Client: The site on my target, ApaG from Bdellovibrio bacteriovorus, is mostly beta strand, with greasy side chains set among charged ones. A binder has to cover the former without burying the latter unpaired.

The target: MQKTSIPDFQITAKVVYVPSESRPDEGYHFFAYKITITNTGSTPAQLMSRHWVITDALGKKEEVRGPGVVGLQPKIQPGQTFEYDSACPLTTSTGSMVGRYFFVGESGESFSVEVPEFYLIAPLALH

My starting nanobody: EVQLVESGGGLVQPGGSLTLSCAASGFSISYYSMAWYRQAPGKKRELVAGISMSGLTFYMDSVKGRFTISRDNAKNSVYLQMNSLRAEDTAVYYCAATVDGGLGDDGEPHYWGQGTLVTVSS

Predicted starting complex, target first:
Amino acid sequence: MQKTSIPDFQITAKVVYVPSESRPDEGYHFFAYKITITNTGSTPAQLMSRHWVITDALGKKEEVRGPGVVGLQPKIQPGQTFEYDSACPLTTSTGSMVGRYFFVGESGESFSVEVPEFYLIAPLALH
Amino acid sequence: EVQLVESGGGLVQPGGSLTLSCAASGFSISYYSMAWYRQAPGKKRELVAGISMSGLTFYMDSVKGRFTISRDNAKNSVYLQMNSLRAEDTAVYYCAATVDGGLGDDGEPHYWGQGTLVTVSS
Repeated sequence: MQKTSIPDFQITAKVVYVPSESRPDEGYHFFAYKITITNTGSTPAQLMSRHWVITDALGKKEEVRGPGVVGLQPKIQPGQTFEYDSACPLTTSTGSMVGRYFFVGESGESFSVEVPEFYLIAPLALH
Repeated sequence: EVQLVESGGGLVQPGGSLTLSCAASGFSISYYSMAWYRQAPGKKRELVAGISMSGLTFYMDSVKGRFTISRDNAKNSVYLQMNSLRAEDTAVYYCAATVDGGLGDDGEPHYWGQGTLVTVSS
């Protein structure tokens, strides 16, 4: 489990390799991940969009930008936790994700929260 | 082979109800966000409702309180219950599956169904 703490938001990522959705002999490695986003601040904010940078074991980078997360733009109240699951296929058995969520606060101000890099590692890639 | 097959569309009067179904094959929906999109004639395809792997739901404003998305992972299926239908709900409805990385850029769905037509007319 990979965890970060930011003064107004705390974000954690939990990753699992999914063998049943993977085809390693075809270079297809499927990872599921759960993101937990907790508002540790004193005012609500709405998650508006995300940006991921995905790096495989060969250093190839892919960027994903889009509105919300999995089709959702939650408004997260002080002390509230929002949790969602998603997935990231890779063409290598290991890689990483690093990202950023973009929020709008109650006064209409925009800000962003970094998700520190977390790793996608298939069990068979370990020695 | 991966497929998403929608069913349950048809002609319905305003105020009526329909249930759309989406059956997936070739992959497990358990690890995908699932969504319904719609496209009316002359308009862009728009996200109607979504449901995450863990069951969190999202609705466009105009359908909140009238539409309910659900998933049954054991049946590998997604449903859209549409109540209190209006003329503006007339569209082709598409089932879609999404993941964040790898195969898709900018958050577009990885897999799409062929669509089912819903017509709301008196």

Consultant: Every structure and outcome here is a computed prediction, with no measurement behind it. Mutations are always in the binder, and numbering is sequential along each chain rather than by antibody convention.

Client: What happens to binding if we go with Y31H and V99H?

Consultant: Predicted binding gets weaker, so the start remains the parent sequence, the best so far, on which each design builds. Polar histidines replace a CDR1 aromatic and a greasy CDR3 residue, but neither design has a reliable pose to explain the loss.

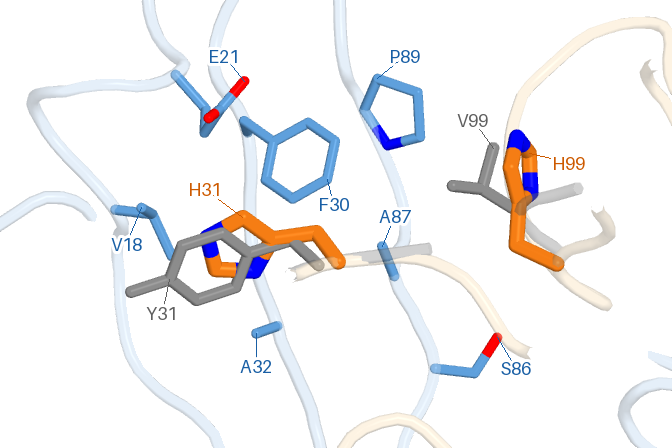
Y31H and V99H near target V18, F30 and A87, with old side chains gray, new ones orange and target residues blue. Dashes in these pictures mark polar contacts in a single prediction; some don't hold up in repeat predictions, and the text doesn't count them.

Client: Tell me plainly whether F27R with Y31T helps or harms binding.

Consultant: Neither, really, in the prediction, and the parent sequence stays. CDR1 trades two aromatics for a cation and a small hydroxyl side chain, and its placement remains uncertain.

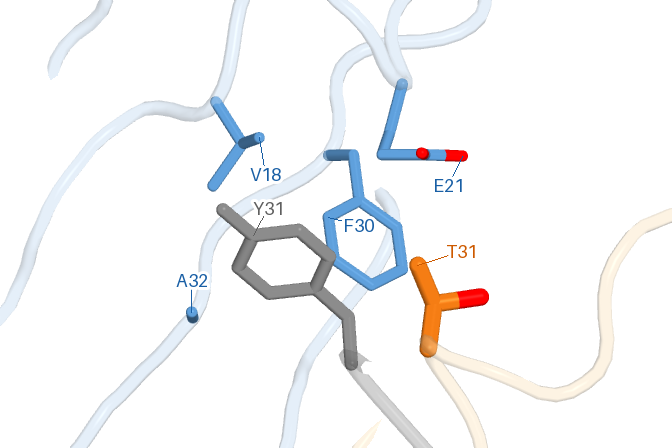
Y31T beside target V18, E21, F30 and A32.

Client: Say whether S33A with F58Y hurts or helps.

Consultant: Neither, as modelled, so they are dropped. Removing a hydroxyl in CDR1 and adding one in CDR2 still yields no trustworthy contacts.

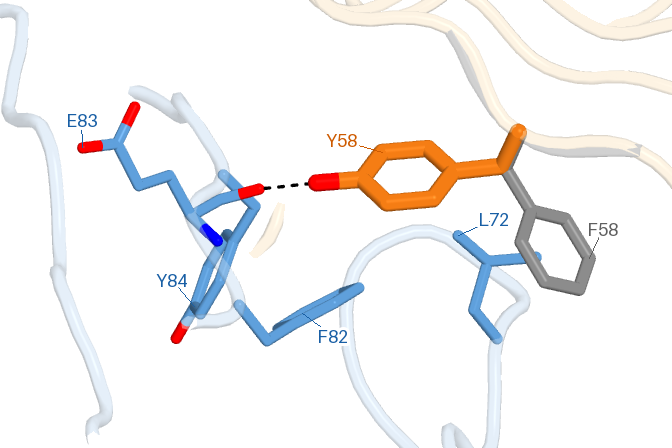
F58Y near target L72, F82 and Y84, with the old binder laid onto the new pose.

Client: Does the F58N, E108D variant enhance binding?

Consultant: Yes, it enhances predicted binding and becomes the parent sequence. A credible pose emerges, with N58 in CDR2 against target loop residues G71 and L72. D108 in CDR3 has no consistent contact, so the smaller side chain at 58 looks the likelier cause, though the mutations are not separated.

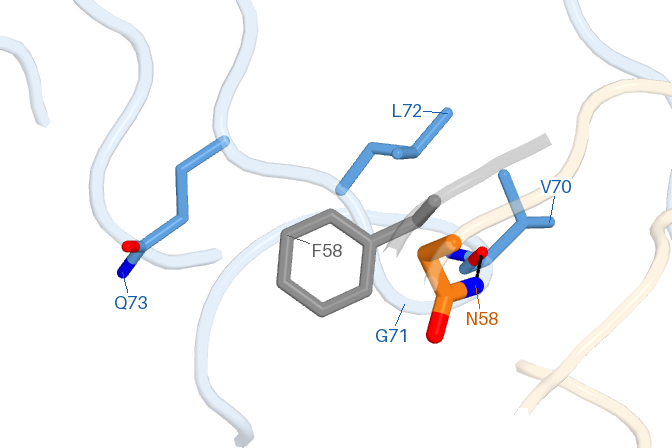
F58N beside target V70, G71, L72 and Q73.

Client: What happens with L56I and V99A?

Consultant: Predicted binding is roughly unchanged, and neither is kept. L56 in CDR2 rests on target L72 and F82, while I56 only grazes E83. V99 covers target A87, while A99 just brushes R50, V70 and S86. Other contacts rearrange, and a new hydrogen bond from the binder's M53 backbone to target D85 may compensate.

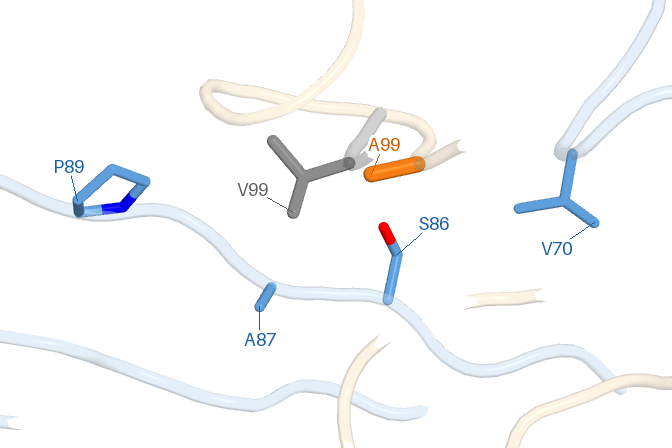
V99A among target V70, S86, A87 and P89.

Client: Plainly, does L56I with G104L help or harm?

Consultant: It harms predicted binding greatly. The pose becomes unreliable, including the contacts of L56 with target L72 and F82. Since L56I is tolerated alongside V99A, I suspect G104L: this glycine has no stable target contact, but CDR3 may need its flexibility.

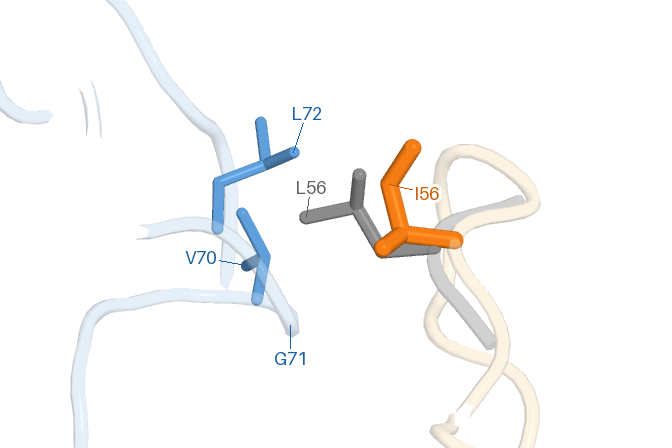
L56I near target V70, G71 and L72, with the old binder superimposed.

Client: Does L56I with D106E hurt or help?

Consultant: It hurts predicted binding, leaving no dependable pose. In the parent sequence, D106 in CDR3 lies against target R65 and hydrogen-bonds to its backbone. Glutamate keeps the charge but may be too long, and isoleucine's different branching could contribute.

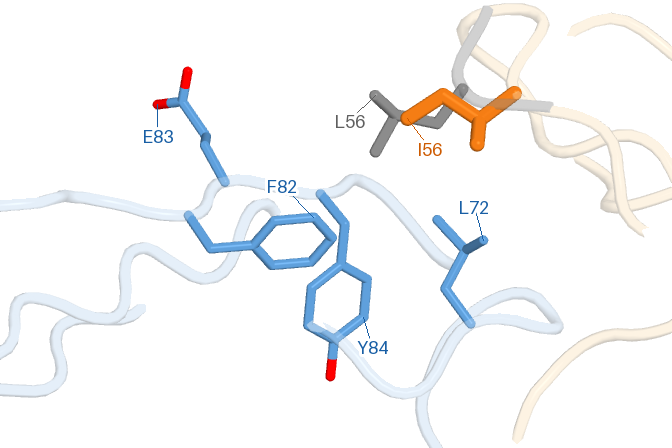
L56I beside target L72, F82, E83 and Y84.

Client: Does the S33I, G102Y variant enhance binding?

Consultant: No, it reduces predicted binding. S33 lightly touches target V70, and G102 skims target I54, V64, A87 and P89. The new design has no settled pose, perhaps because one or both positions lack room for bulk.

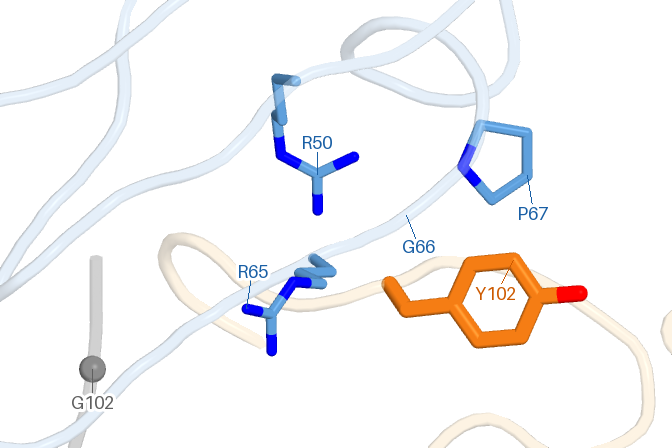
G102Y near target R50, R65 and P67, with the old binder superimposed.

Client: What happens if we go with N58Y and V99A?

Consultant: Nothing really; computed binding is similar, and the parent sequence stays. Y58 keeps target L72 and trades packing against G71 for a hydrogen bond to the V70 backbone. A99 again gives up target A87, but binder Y31 now reaches it, possibly offsetting the loss.

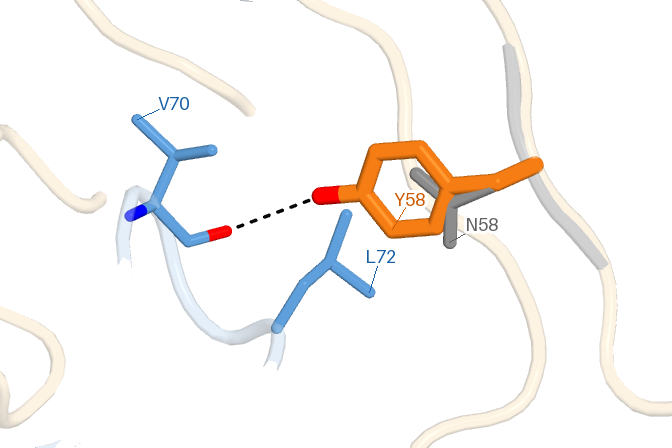
N58Y beside target V70 and L72, with the old binder superimposed.

Client: Tell me whether Y32S with D106G helps or harms.

Consultant: It harms predicted binding severely, and no clear pose survives. Y32S removes the CDR1 ring lying on target F30, and D106G removes the side chain bonded to the target's R65 backbone. Either loss could matter.

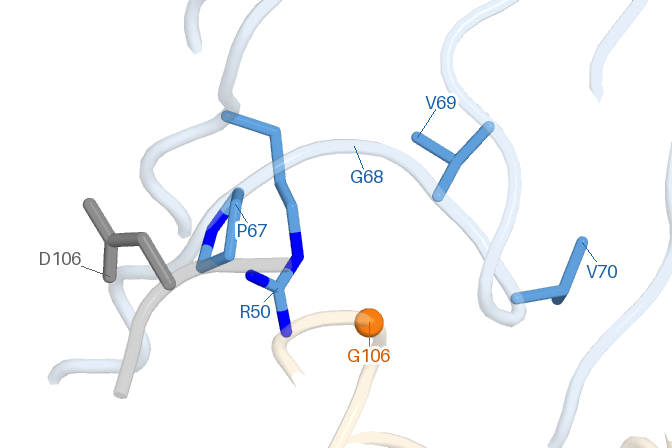
D106G near target R50, P67 and V70, with the old binder superimposed.

Client: Say whether S28N with G101W hurts or helps.

Consultant: It helps in the prediction, and this becomes the parent sequence. N28 keeps serine's backbone hydrogen bond to target E21. G101 pairs backbone to backbone with target A87, whereas W101 lies against target I54, V64 and C88, and binder V99 gains target F30. Burying more nonpolar surface plausibly explains the gain, although S28N may share in it.

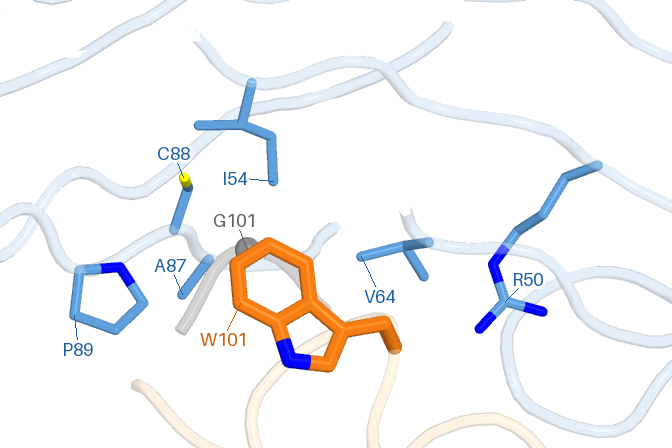
G101W among target I54, V64, A87 and C88, with the old binder superimposed.

Client: Does the W101V, D106I variant enhance binding?

Consultant: No, predicted binding is essentially unaltered, and neither is kept. V101 still finds nonpolar partners in target Y33, I54, C88 and M97. I106 forfeits the salt bridge that D106 now makes with target R50, suggesting that bridge is dispensable here.

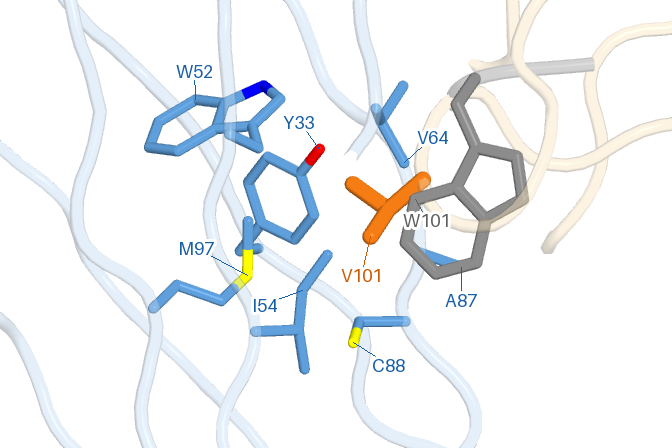
W101V among target Y33, I54, C88 and M97.

Client: What happens with N58Y and W101G?

Consultant: Modelled binding gets weaker. Y58 stays against the target loop but lacks the hydrogen bond N58 now makes to its V70 backbone. G101 recovers the backbone bond with target A87 while surrendering tryptophan's packing. New hydrogen bonds from binder D100 to target W52 and Y84 apparently fall short of compensating.

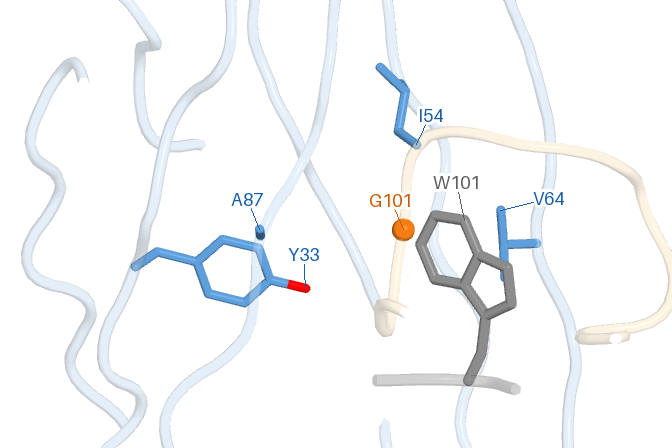
W101G near target Y33, I54, V64 and A87, with the old binder superimposed.

Client: Tell me plainly whether N28R with N58M helps or harms.

Consultant: It harms predicted binding greatly. R28 retains the backbone bond to target E21 and adds packing there. M58 keeps target G71 but loses L72 and the V70 hydrogen bond. That points toward position 58, though these modest changes hardly explain so large a drop.

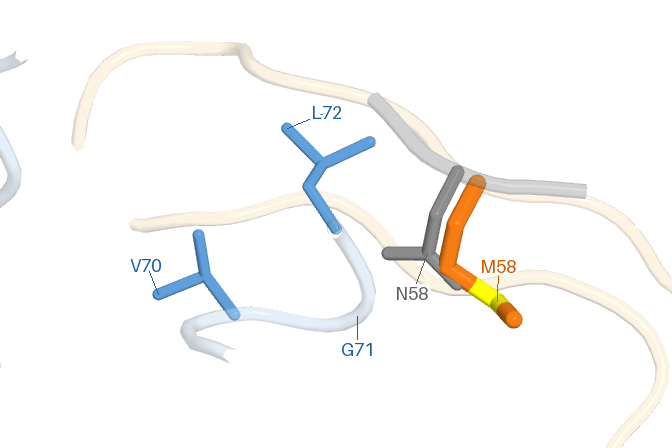
N58M beside target V70, G71 and L72.

Client: Does V99D with D106I hurt or help?

Consultant: It hurts badly in the prediction, and the pose becomes uncertain. V99 sits against target F30, A87 and P89, where a carboxylate would shed water without finding a countercharge. D106I removes the bridge to target R50 but is tolerated alongside W101V, making V99D the likelier cause.

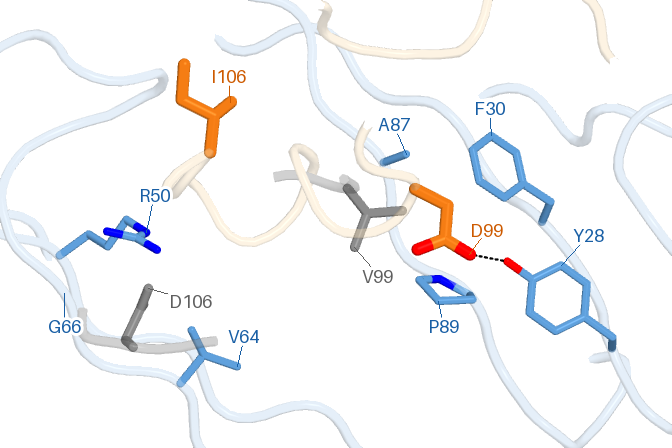
V99D and D106I with target F30, R50, A87 and P89.

Client: Does the Y32M, W101E variant enhance binding?

Consultant: No, it sharply reduces predicted binding, with no reliable placement. Methionine cannot reproduce Y32's hydrogen bond to target E21 or its ring contact with F30. Glutamate puts charge where W101 meets the target's nonpolar I54, V64 and C88. Both look costly.

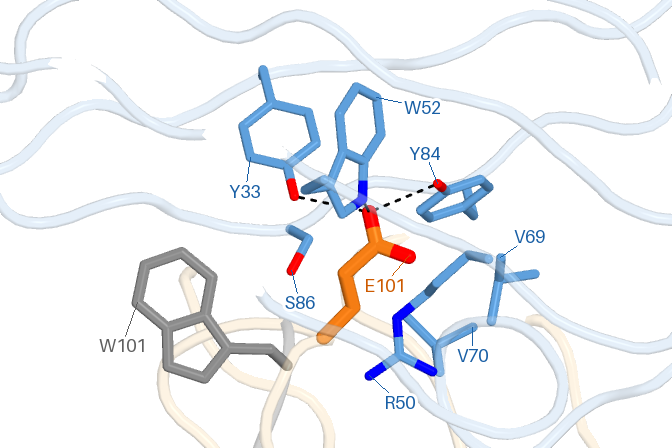
W101E near target Y33, R50, W52 and Y84.

Client: What happens if we go with N28T and L56R?

Consultant: Predicted binding gets much weaker, and the pose is unresolved. Position 28 bonds to target E21 through its backbone, as serine, asparagine and arginine all manage. I therefore suspect L56R, which replaces a greasy partner for target L72 and F82 with a cation.

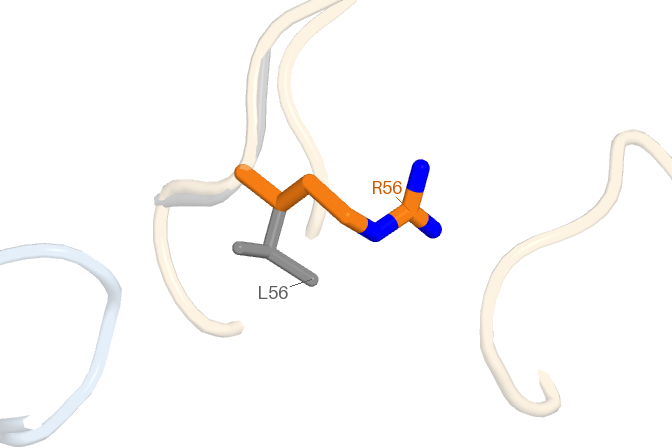
L56R with the old binder superimposed and no target residue close enough to draw.

Client: Plainly, does Y31K with D106E help or harm?

Consultant: It harms computed binding greatly, leaving no convincing pose. Y31 spreads over target V18, E21 and F30; lysine might pair with the glutamate but lacks a broad ring. D106E may also disturb the bridge to target R50.

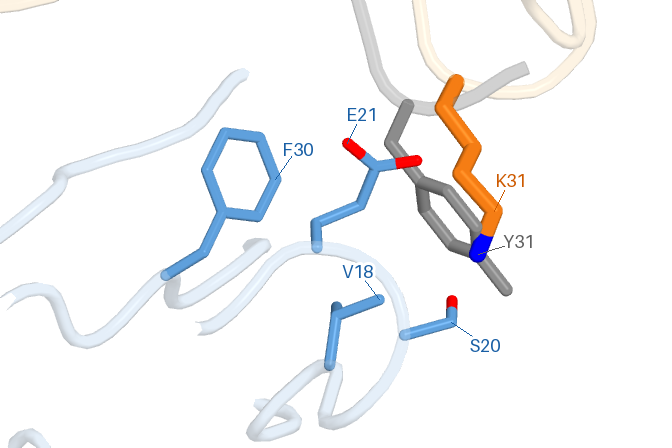
Y31K beside target V18, S20, E21 and F30.

Client: Say whether W101G with D106Y hurts or helps.

Consultant: It helps predicted binding, and both are kept. The pose shifts: G101 exchanges tryptophan's packing for the backbone bond with target A87, and Y106 exchanges the salt bridge to target R50 for contact with V70 and G71. Since W101G fares worse alongside N58Y, its value seems to depend on the accompanying mutation.

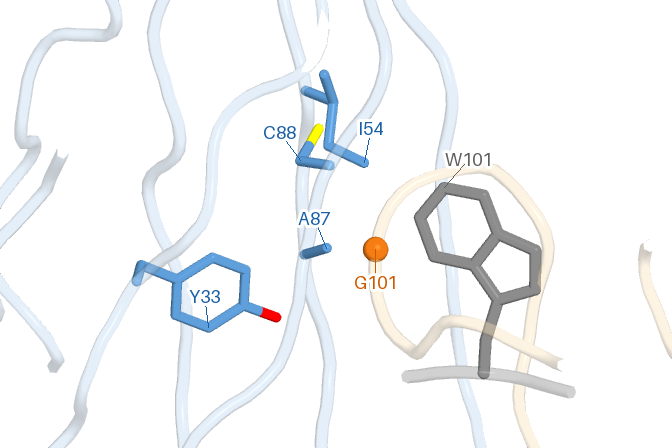
W101G near target Y33, I54, A87 and C88, with the old binder superimposed.

Client: Which design is best overall?

Consultant: That one, carrying S28N, F58N, D106Y and E108D. It is predicted to bind far better than the start, with moderate confidence in its interface.

Its sequence: EVQLVESGGGLVQPGGSLTLSCAASGFNISYYSMAWYRQAPGKKRELVAGISMSGLTNYMDSVKGRFTISRDNAKNSVYLQMNSLRAEDTAVYYCAATVDGGLGDYGDPHYWGQGTLVTVSS

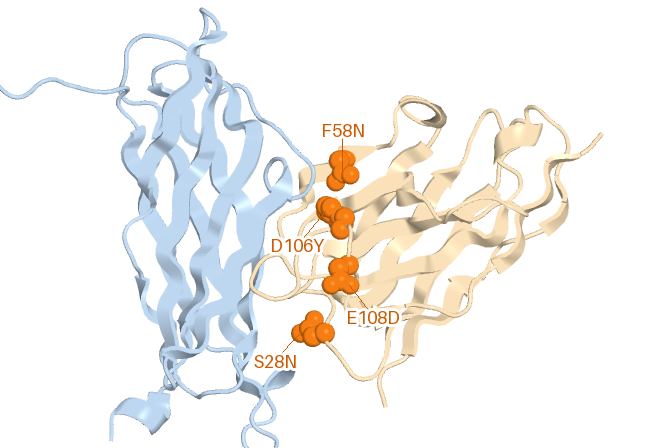
The final complex, with the target pale blue, the binder pale orange and side chains differing from the start as orange spheres.

Client: So what does this target want from a binder?

Consultant: The predictions favor nonpolar coverage supported by backbone hydrogen bonds, though paired mutations leave individual roles inferred. Around target F30, they favor aromatics at binder 31 and 32 and a small hydrophobe at 99, with binder Y32 and the N28 backbone bonding to target E21. In CDR2, they favor an aliphatic residue at 56 against target L72, F82 and Y84, and asparagine at 58 bonding to the target's V70 backbone.

In CDR3, position 101 can offer either a hydrophobic side chain toward target I54 and C88 or glycine's backbone toward A87. The best design combines that glycine with tyrosine at 106, while binder D100 and D105 pair with target R50. The predictions argue against charge at binder 31, 56, 99 and 101, against losing the ring at 32, and more tentatively against methionine at 58 or bulk at 33, 102 and 104.